A single tryptophan sits in a loop of the target, a winged helix-turn-helix domain-containing protein from Limnohabitans curvus. The site around it takes in neighbouring helices, loops and strands.

Target sequence, possibly one domain of the full protein: MTDYMKANRSTETGIEQVRAALERGERLTPLDALNRFGLWSLASAIHALRKQGMAIDAELIDVGTRNGGSARVAQYCMASVNARDA

Starting design, a 94-residue minibinder: SELDELDKGIKRARNDKAIQNLIIALVLIADYYVEAGVDDVRKIKRLLKLQKRGAKVAKKYAKDPKKKKYFRKGFKTVKKLIKKLLKKAKKKNQ

The two are predicted to dock like this:
């Protein structure tokens, strides 16, 4: 807990946090990115990562709402994860 | 429809929790439109109109000063995404 450790904890972008989660095999929704990374636009991060060559699938899934209805959301994962879990 | 439910939420939102839920709904719908390839210009224009109304509600009723900046950033971010969708949809429908 010194000033040099604080300086050495330089930036990790929201894009890098998304990358790491996807590479761990996680499935991410926009709400996950907001809650975990403070990132409002997961779609922008996914676009950047796809440009970098990552094979990211998007699934349009239904999730339950607190009011008993459902909502359609985009869920992202590595294409390799989607293929293994099929 | 998801836009009808959003409309109802905007009309009823009067506290910080409800305002945060509006931003979340806007983001989820906008991300869904991006990944589903929605190109219906009227539908995207309605989403943009709802985003603008939601931002006004947030400005009027947000109570926690720390959250006001956070909400403003959230509405701005989703507005940019919706405008990008709209631009793309207008090009495709020319």
């Amino acid at each position: 807990m010194t000033d040099y450790m604080k300086a050495n904890r330089s930036t990790e972008t929201g894009i890098e946090q998304v990358r790491a989660a996807l590479e761990r095999g996680e499935r991410l929704t926009p709400l996950d990115a907001l809650n975990r990374f403070g990132l409002w636009s997961l779609a922008s991060a996914i676009h950047a990562l796809r440009k970098q060559g990552m094979a990211i699938d998007a699934e349009l899934i239904d999730v339950g709402t607190r009011n008993g209805g459902s909502a359609r959301v985009a869920q992202y994962c590595m294409a390799s994860v989607n293929a293994r879990d099929a | 429809s998801e836009l009808d439910e959003l409309d109802k939420g905007i009309k009823r939102a009067r506290n910080d929790k409800a305002i945060q839920n509006l931003i979340i709904a806007l983001v989820l719908i906008a991300d869904y439109y991006v990944e589903a390839g929605v190109d219906d210009v009227r539908k995207i224009k309605r989403l943009l109109k709802l985003q603008k109304r939601g931002a006004k509600v947030a400005k009027k009723y947000a109570k926690d000063p720390k959250k006001k900046k956070y909400f403003r950033k959230g509405f701005k971010t989703v507005k940019k995404l919706i405008k990008k969708l709209l631009k793309k949809a207008k090009k495709k429908n020319q």

Every structure and binding outcome described here comes from computational prediction, and none has been measured.

At the start, binder helix 2 makes most of the contacts. Its I23 rests on target W40, I24 on target L31 and L34, L28 on target P30 and V73, and D31 on target P30, while its Y32 and E35 reach the target's strands. From binder helix 4, Y70 and T77 also meet target W40. Each candidate is made from and compared with the parent sequence, meaning the best design up to that point.

## Candidate 1: E35D

With E35D in place, predicted binding falls. In the parent sequence, E35 on helix 2 forms a salt bridge with target R50, hydrogen-bonds to target Y76 and lies against target A58, A74 and Y76. The aspartate variant has no reliably predicted position on the target. Aspartate keeps the charge but is one methylene shorter, which suggests that the carboxylate needs glutamate's reach to engage these partners. E35 stays.

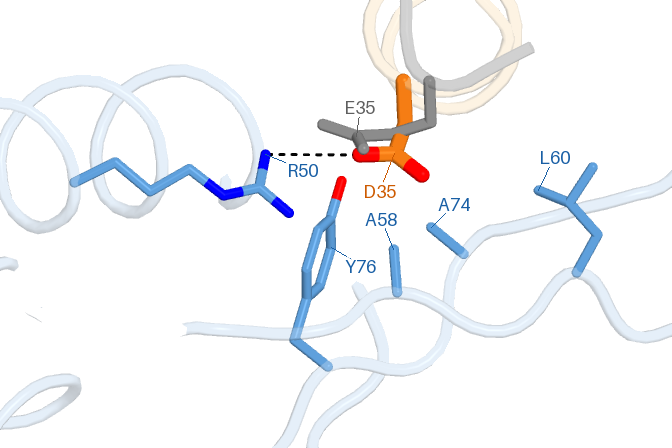
E35D, with the old side chain in gray, the new one in orange, and target R50, A58, L60, A74 and Y76 in blue. In every panel, a dashed line is a polar contact in that particular model; the text goes by what most predictions agree on, which may be fewer bonds.

## Candidate 2: D31V

Were the binder to take on D31V, the expected result would be a loss of binding. D31, on helix 2, sits against target P30, and with valine there the complex cannot be modelled with confidence. A hydrophobic residue might seem a natural partner for proline, but valine branches close to the backbone, favors helices only weakly and has no polar group. Either shape or lost polarity could be responsible. The mutation is dropped.

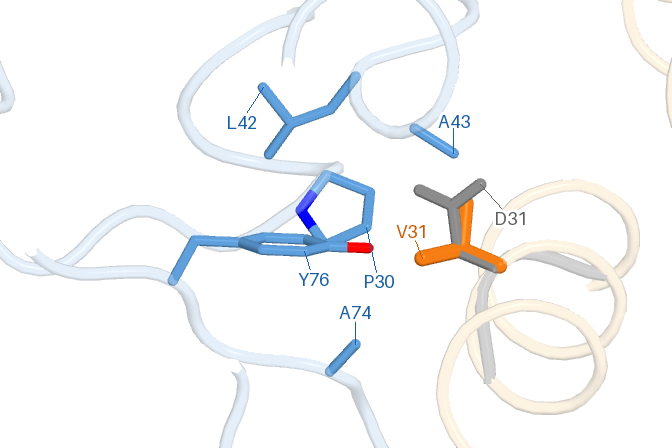
D31V laid onto the parent's pose, beside target P30, L42, A43, A74 and Y76.

## Candidate 3: Q20E

Assessed against the target, the Q20E variant is predicted to bind about as strongly as the parent sequence. Neither glutamine nor glutamate makes a persistent target contact from this helix 2 position. The added charge apparently has little to act on in this pose, and the parent sequence is unchanged.

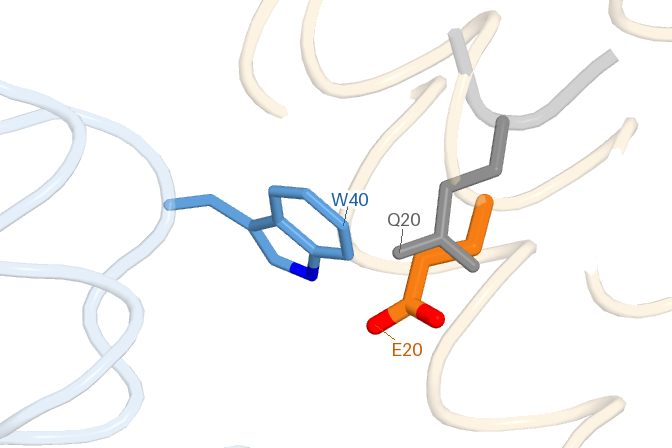
Q20E, shown with target W40.

## Candidate 4: D31E

What D31E produces in the prediction is essentially unaltered binding. Where aspartate touches only target P30, the longer glutamate also reaches target S41, L42 and A43, hydrogen-bonding to S41 and to the backbone of the other two. These extra contacts bring no clear gain, perhaps because partly burying a flexible, charged side chain costs as much as the bonds return. The parent sequence keeps D31.

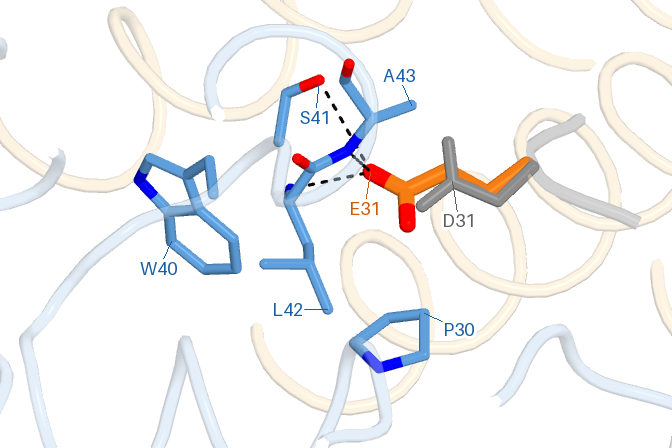
D31E among target P30, W40, S41, L42 and A43.

## Candidate 5: G74D

After G74D, the binder is predicted to bind more tightly. Glycine at this helix 4 position only grazes target W40. Aspartate lies against target W40 and Y4, hydrogen-bonds to Y4 and forms a salt bridge with target R9, plausibly giving helix 4 a hold on the target's N-terminal region.

The binder also shifts on the target. Its V27 takes over from I24 against target L34, and its D31 gains a hydrogen bond to target S41, while its E35 loses the salt bridge to target R50 and the contact with A58. The benefit may therefore reflect the whole rearrangement. G74D is carried forward.

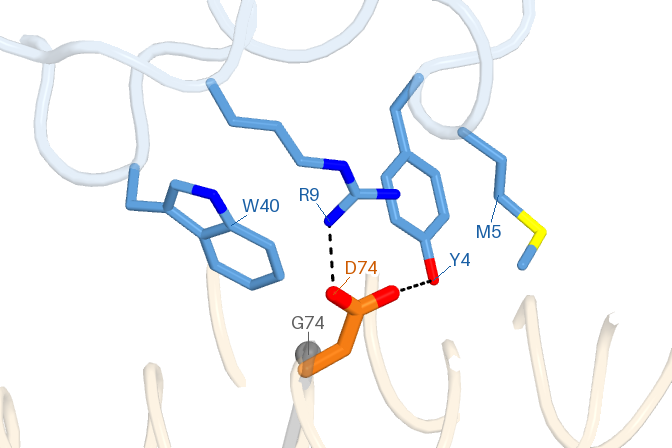
G74D, with the previous binder laid onto the new pose, near target Y4, M5, R9 and W40.

## Candidate 6: Q20E

Q20E now enters the G74D background, and predicted affinity for the target improves. In this parent sequence, Q20 hydrogen-bonds to target D3 and rests against target Y4 and M5, whereas glutamate merely brushes M5. Losing contacts does not explain the gain. Still, the same mutation is neutral in candidate 3, so a result from one background need not hold in another. Q20E joins the parent sequence.

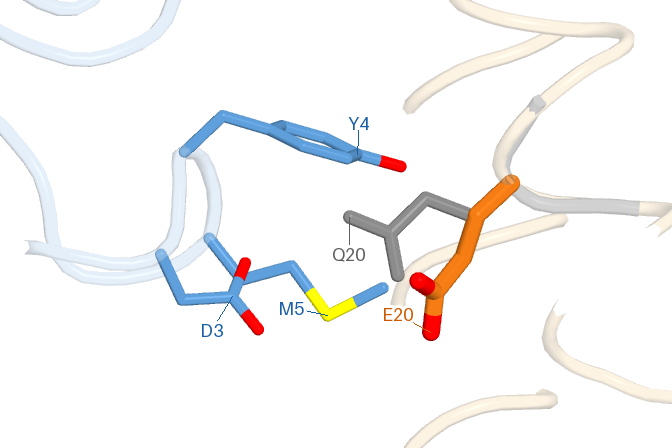
Q20E beside target D3, Y4 and M5.

## Candidate 7: G9A/Y32A/D74G

With G9A/Y32A/D74G in place, computed binding falls sharply. On helix 1, position 9 loses its faint contact with target N67. On helix 2, alanine scarcely reaches target L60 and R72, both of which the tyrosine lies against. On helix 4, the return to glycine removes the hydrogen bond to target Y4 and most of the contact with target W40.

The pose moves as well, and despite some new contacts, binder I23, V27 and L28 part from target Y4, L34 and L31, respectively. Removing the aromatic ring is a plausible cause of the loss, but the three effects cannot be separated here. None of the mutations is kept.

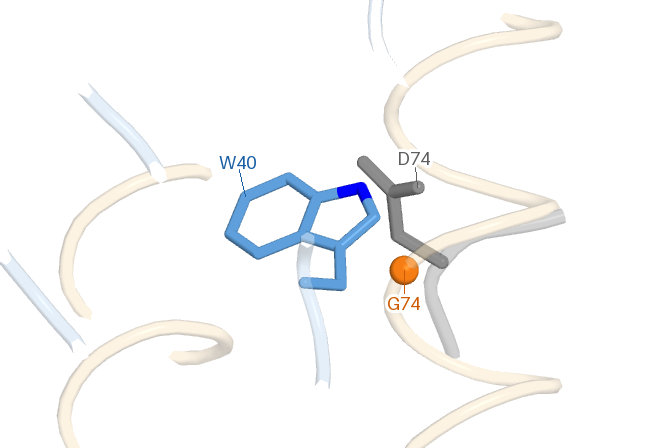
D74G near target W40, with the previous binder laid onto the new pose.

## Candidate 8: F75L

Were the binder to adopt F75L, the predicted result would be a large loss of binding. F75, on helix 4, has no lasting contact with the target, yet the leucine variant yields no dependable pose. Interface contacts do not account for this. The ring may help support the binder's own helices in this background, though that is conjecture. The parent sequence stands.

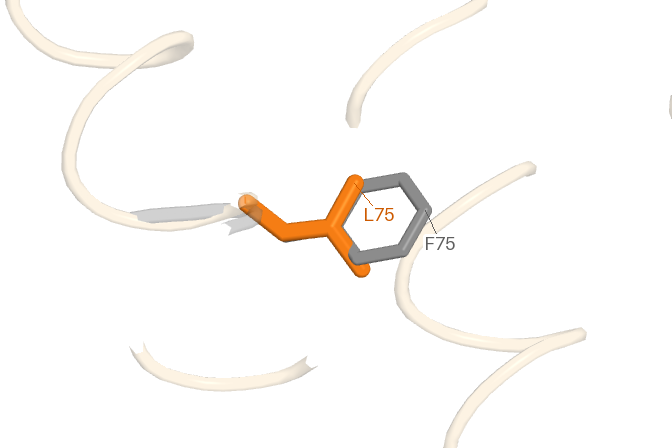
F75L laid onto the parent's pose, with no target residue near enough to draw.

## Candidate 9: D31Q/D74G/F75L

When the D31Q/D74G/F75L variant is assessed, its modelled binding is stronger than that of the parent sequence. By now, binder D31 hydrogen-bonds to target S41 and to the backbone of target L42 and A43. Glutamine keeps those backbone bonds, stays against target P30, and trades the S41 bond for one to the backbone of target W40. An amide can both donate and accept hydrogen bonds, which may suit this stretch of main chain.

Binder G74 gives up the contacts with target Y4 and only skims W40, while L75 makes no sustained target contact. The pose shifts, bringing binder I24 off target L31 and onto L34 and W40, and binder E35 back onto target A58.

D74G undoes an earlier gain and F75L alone is very damaging, so the effects evidently depend on one another. Q31 may favor an arrangement that needs neither D74 nor F75, but no candidate isolates it. All three mutations are carried forward.

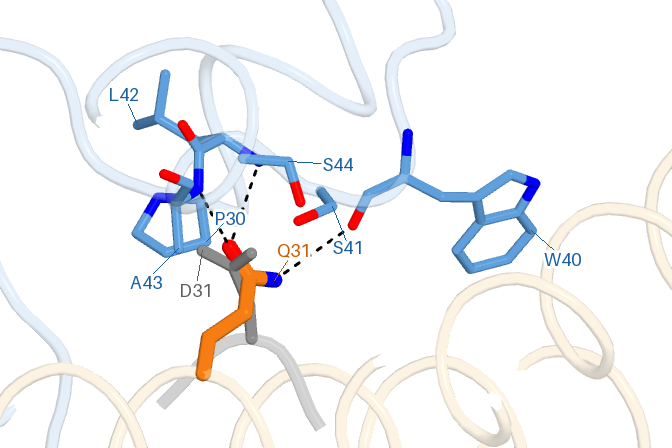
D31Q among target P30, W40, S41, L42, A43 and S44.

## Candidate 10: K17Y

What K17Y yields is tighter predicted binding. Lysine, early in helix 2, makes only glancing contact with R66 in a target loop. Tyrosine lies against that arginine and adds a hydrogen bond involving the backbone. Binder E20 also comes to rest on target R66, while binder E35 loses a contact with target L60. The likely benefit is that a positive charge beside an arginine gives way to a ring on which the arginine can lie. K17Y is kept.

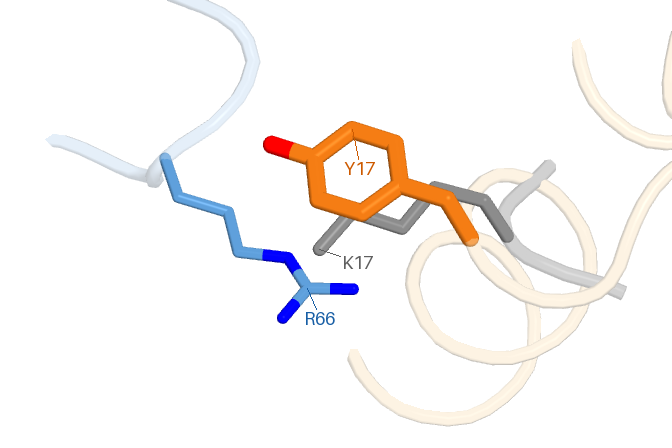
K17Y next to target R66.

## Candidate 11: K69R

After K69R, the binder is expected to bind much as before. Neither residue engages the target consistently from this helix 4 position, and the positive charge is preserved, so there is little for the interface to register. The parent sequence retains K69.

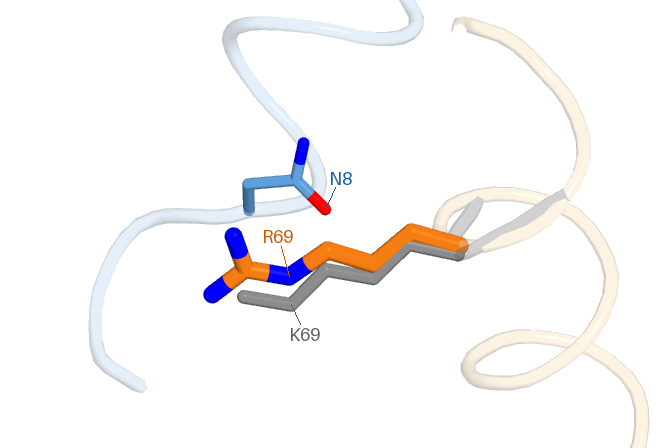
K69R, shown with target N8.

## Candidate 12: Y32Q

For Y32Q, predicted affinity for the target worsens greatly. Binder Y32 spans target L60 and R72 on the strands, and the glutamine variant cannot be placed with any certainty. A broad aromatic ring can cover both a leucine and the long side chain of an arginine, which a narrower, polar amide probably cannot. Y32 stays.

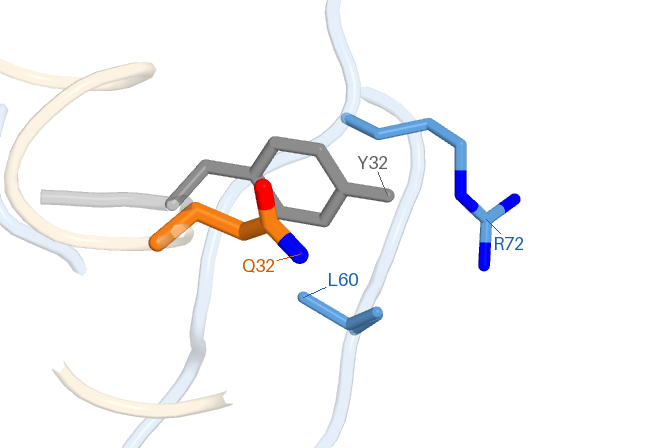
Y32Q beside target L60 and R72.

## Candidate 13: L28K

With L28K in place, modelled binding drops steeply. L28, in the middle of the contact face of helix 2, nestles against target P30, L31 and V73, all nonpolar. No trustworthy pose emerges for lysine, presumably because its charge would be shielded from water with no partner to compensate. The mutation is discarded.

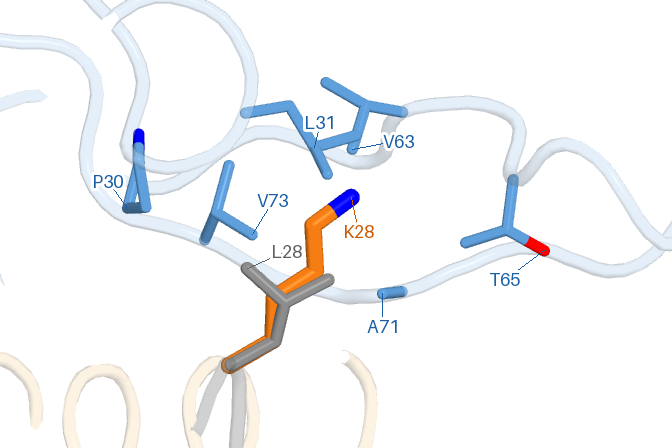
L28K laid onto the parent's pose, among target P30, L31, V63, T65, A71 and V73.

## Candidate 14: N21Q

Were the binder to carry N21Q, the computed result would be weaker binding. N21, on helix 2, rests against target R66 and hydrogen-bonds to it, whereas glutamine hardly touches it. The neighbours suffer too: binder Y17 loses its backbone hydrogen bond with R66, and binder E20 loses both its packing and its salt bridge there. One extra methylene seems enough to disturb the whole group around the arginine. N21 is retained.

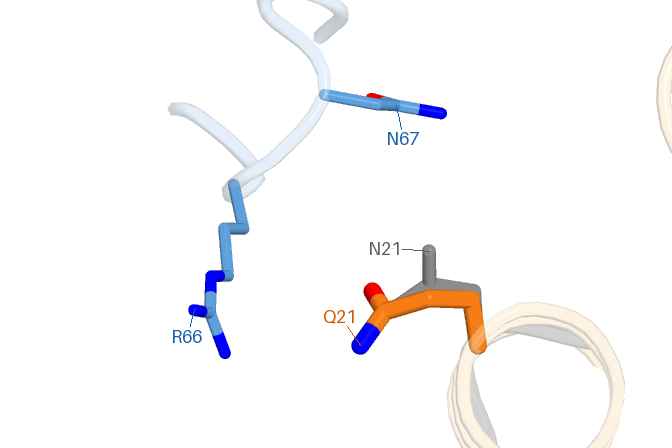
N21Q near target R66 and N67.

## Candidate 15: Y32K

On assessment, the Y32K variant is predicted to bind far less strongly than the parent sequence. The ring that covers target L60 and R72 is removed, and no convincing complex is found. Lysine also brings a positive charge toward R72, but neutral glutamine fares badly too, so the missing aromatic surface is the simpler shared explanation. The parent sequence is unchanged.

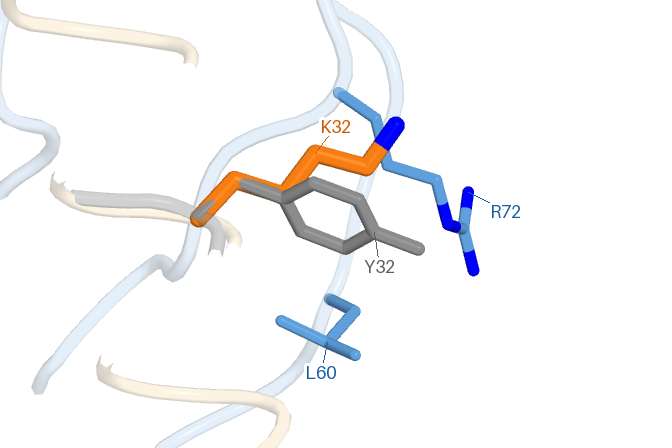
Y32K laid onto the parent's pose, beside target L60 and R72.

## Candidate 16: Q31H

What Q31H brings is much weaker predicted binding. Histidine still meets target P30, S41 and A43 and bonds to the backbone of target L42 and A43, but it lacks glutamine's bond to the backbone of target W40. Farther away, binder Y17 and E20 stop lying against target R66, although Y17 forms a different hydrogen bond to it. New contacts from binder I24 to target L31 and from binder L81 to target A43 do not compensate. The rigid ring may seat helix 2 less well, though the local changes only partly explain so large a loss. Q31 stays.

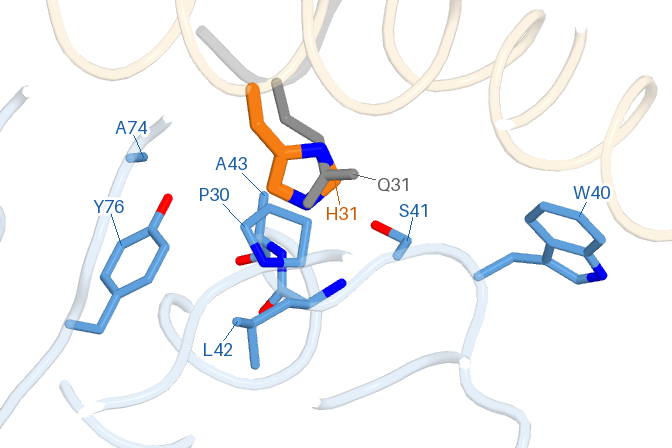
Q31H among target P30, W40, S41, L42, A43, A74 and Y76.

## The resulting design

The best design overall is candidate 10, which is predicted to bind far better than the start and has a confidently modelled interface. It carries K17Y/Q20E/D31Q/F75L, with position 74 back at glycine.

Final sequence: SELDELDKGIKRARNDYAIENLIIALVLIAQYYVEAGVDDVRKIKRLLKLQKRGAKVAKKYAKDPKKKKYFRKGLKTVKKLIKKLLKKAKKKNQ

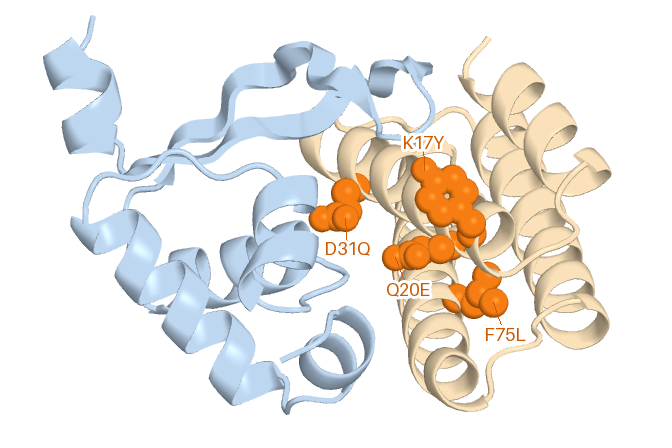
The final complex, with the target in pale blue, the binder in pale orange and the side chains that differ from the start as orange spheres.

## What this target wants

The predictions favor a binder helix with a nonpolar centre and precisely sized polar residues on either side. Binder I23, I24 and V27 gather around target W40, joined by Y70, K73 and T77 from helix 4, although none of these is tested by mutation. Binder position 28 suits a hydrophobic residue such as leucine against target P30, L31 and V73, and position 32 suits tyrosine across target L60 and R72.

At binder position 31, the predictions favor a polar side chain able to bond with the target backbone around W40, L42 and A43, with glutamine supported as part of a combination. Position 35 does better with glutamate's reach toward target R50 and Y76. Target R66 is best served by an aromatic residue at binder position 17, an acid at 20 and asparagine at 21.

The predictions argue against lysine at binder position 28, glutamine or lysine at 32, valine or histidine at 31, a shorter acid at 35 and a longer amide at 21. Mutations at binder positions 20, 74 and 75 depend on their background, so their computed effects should not be assumed to survive a change of pose.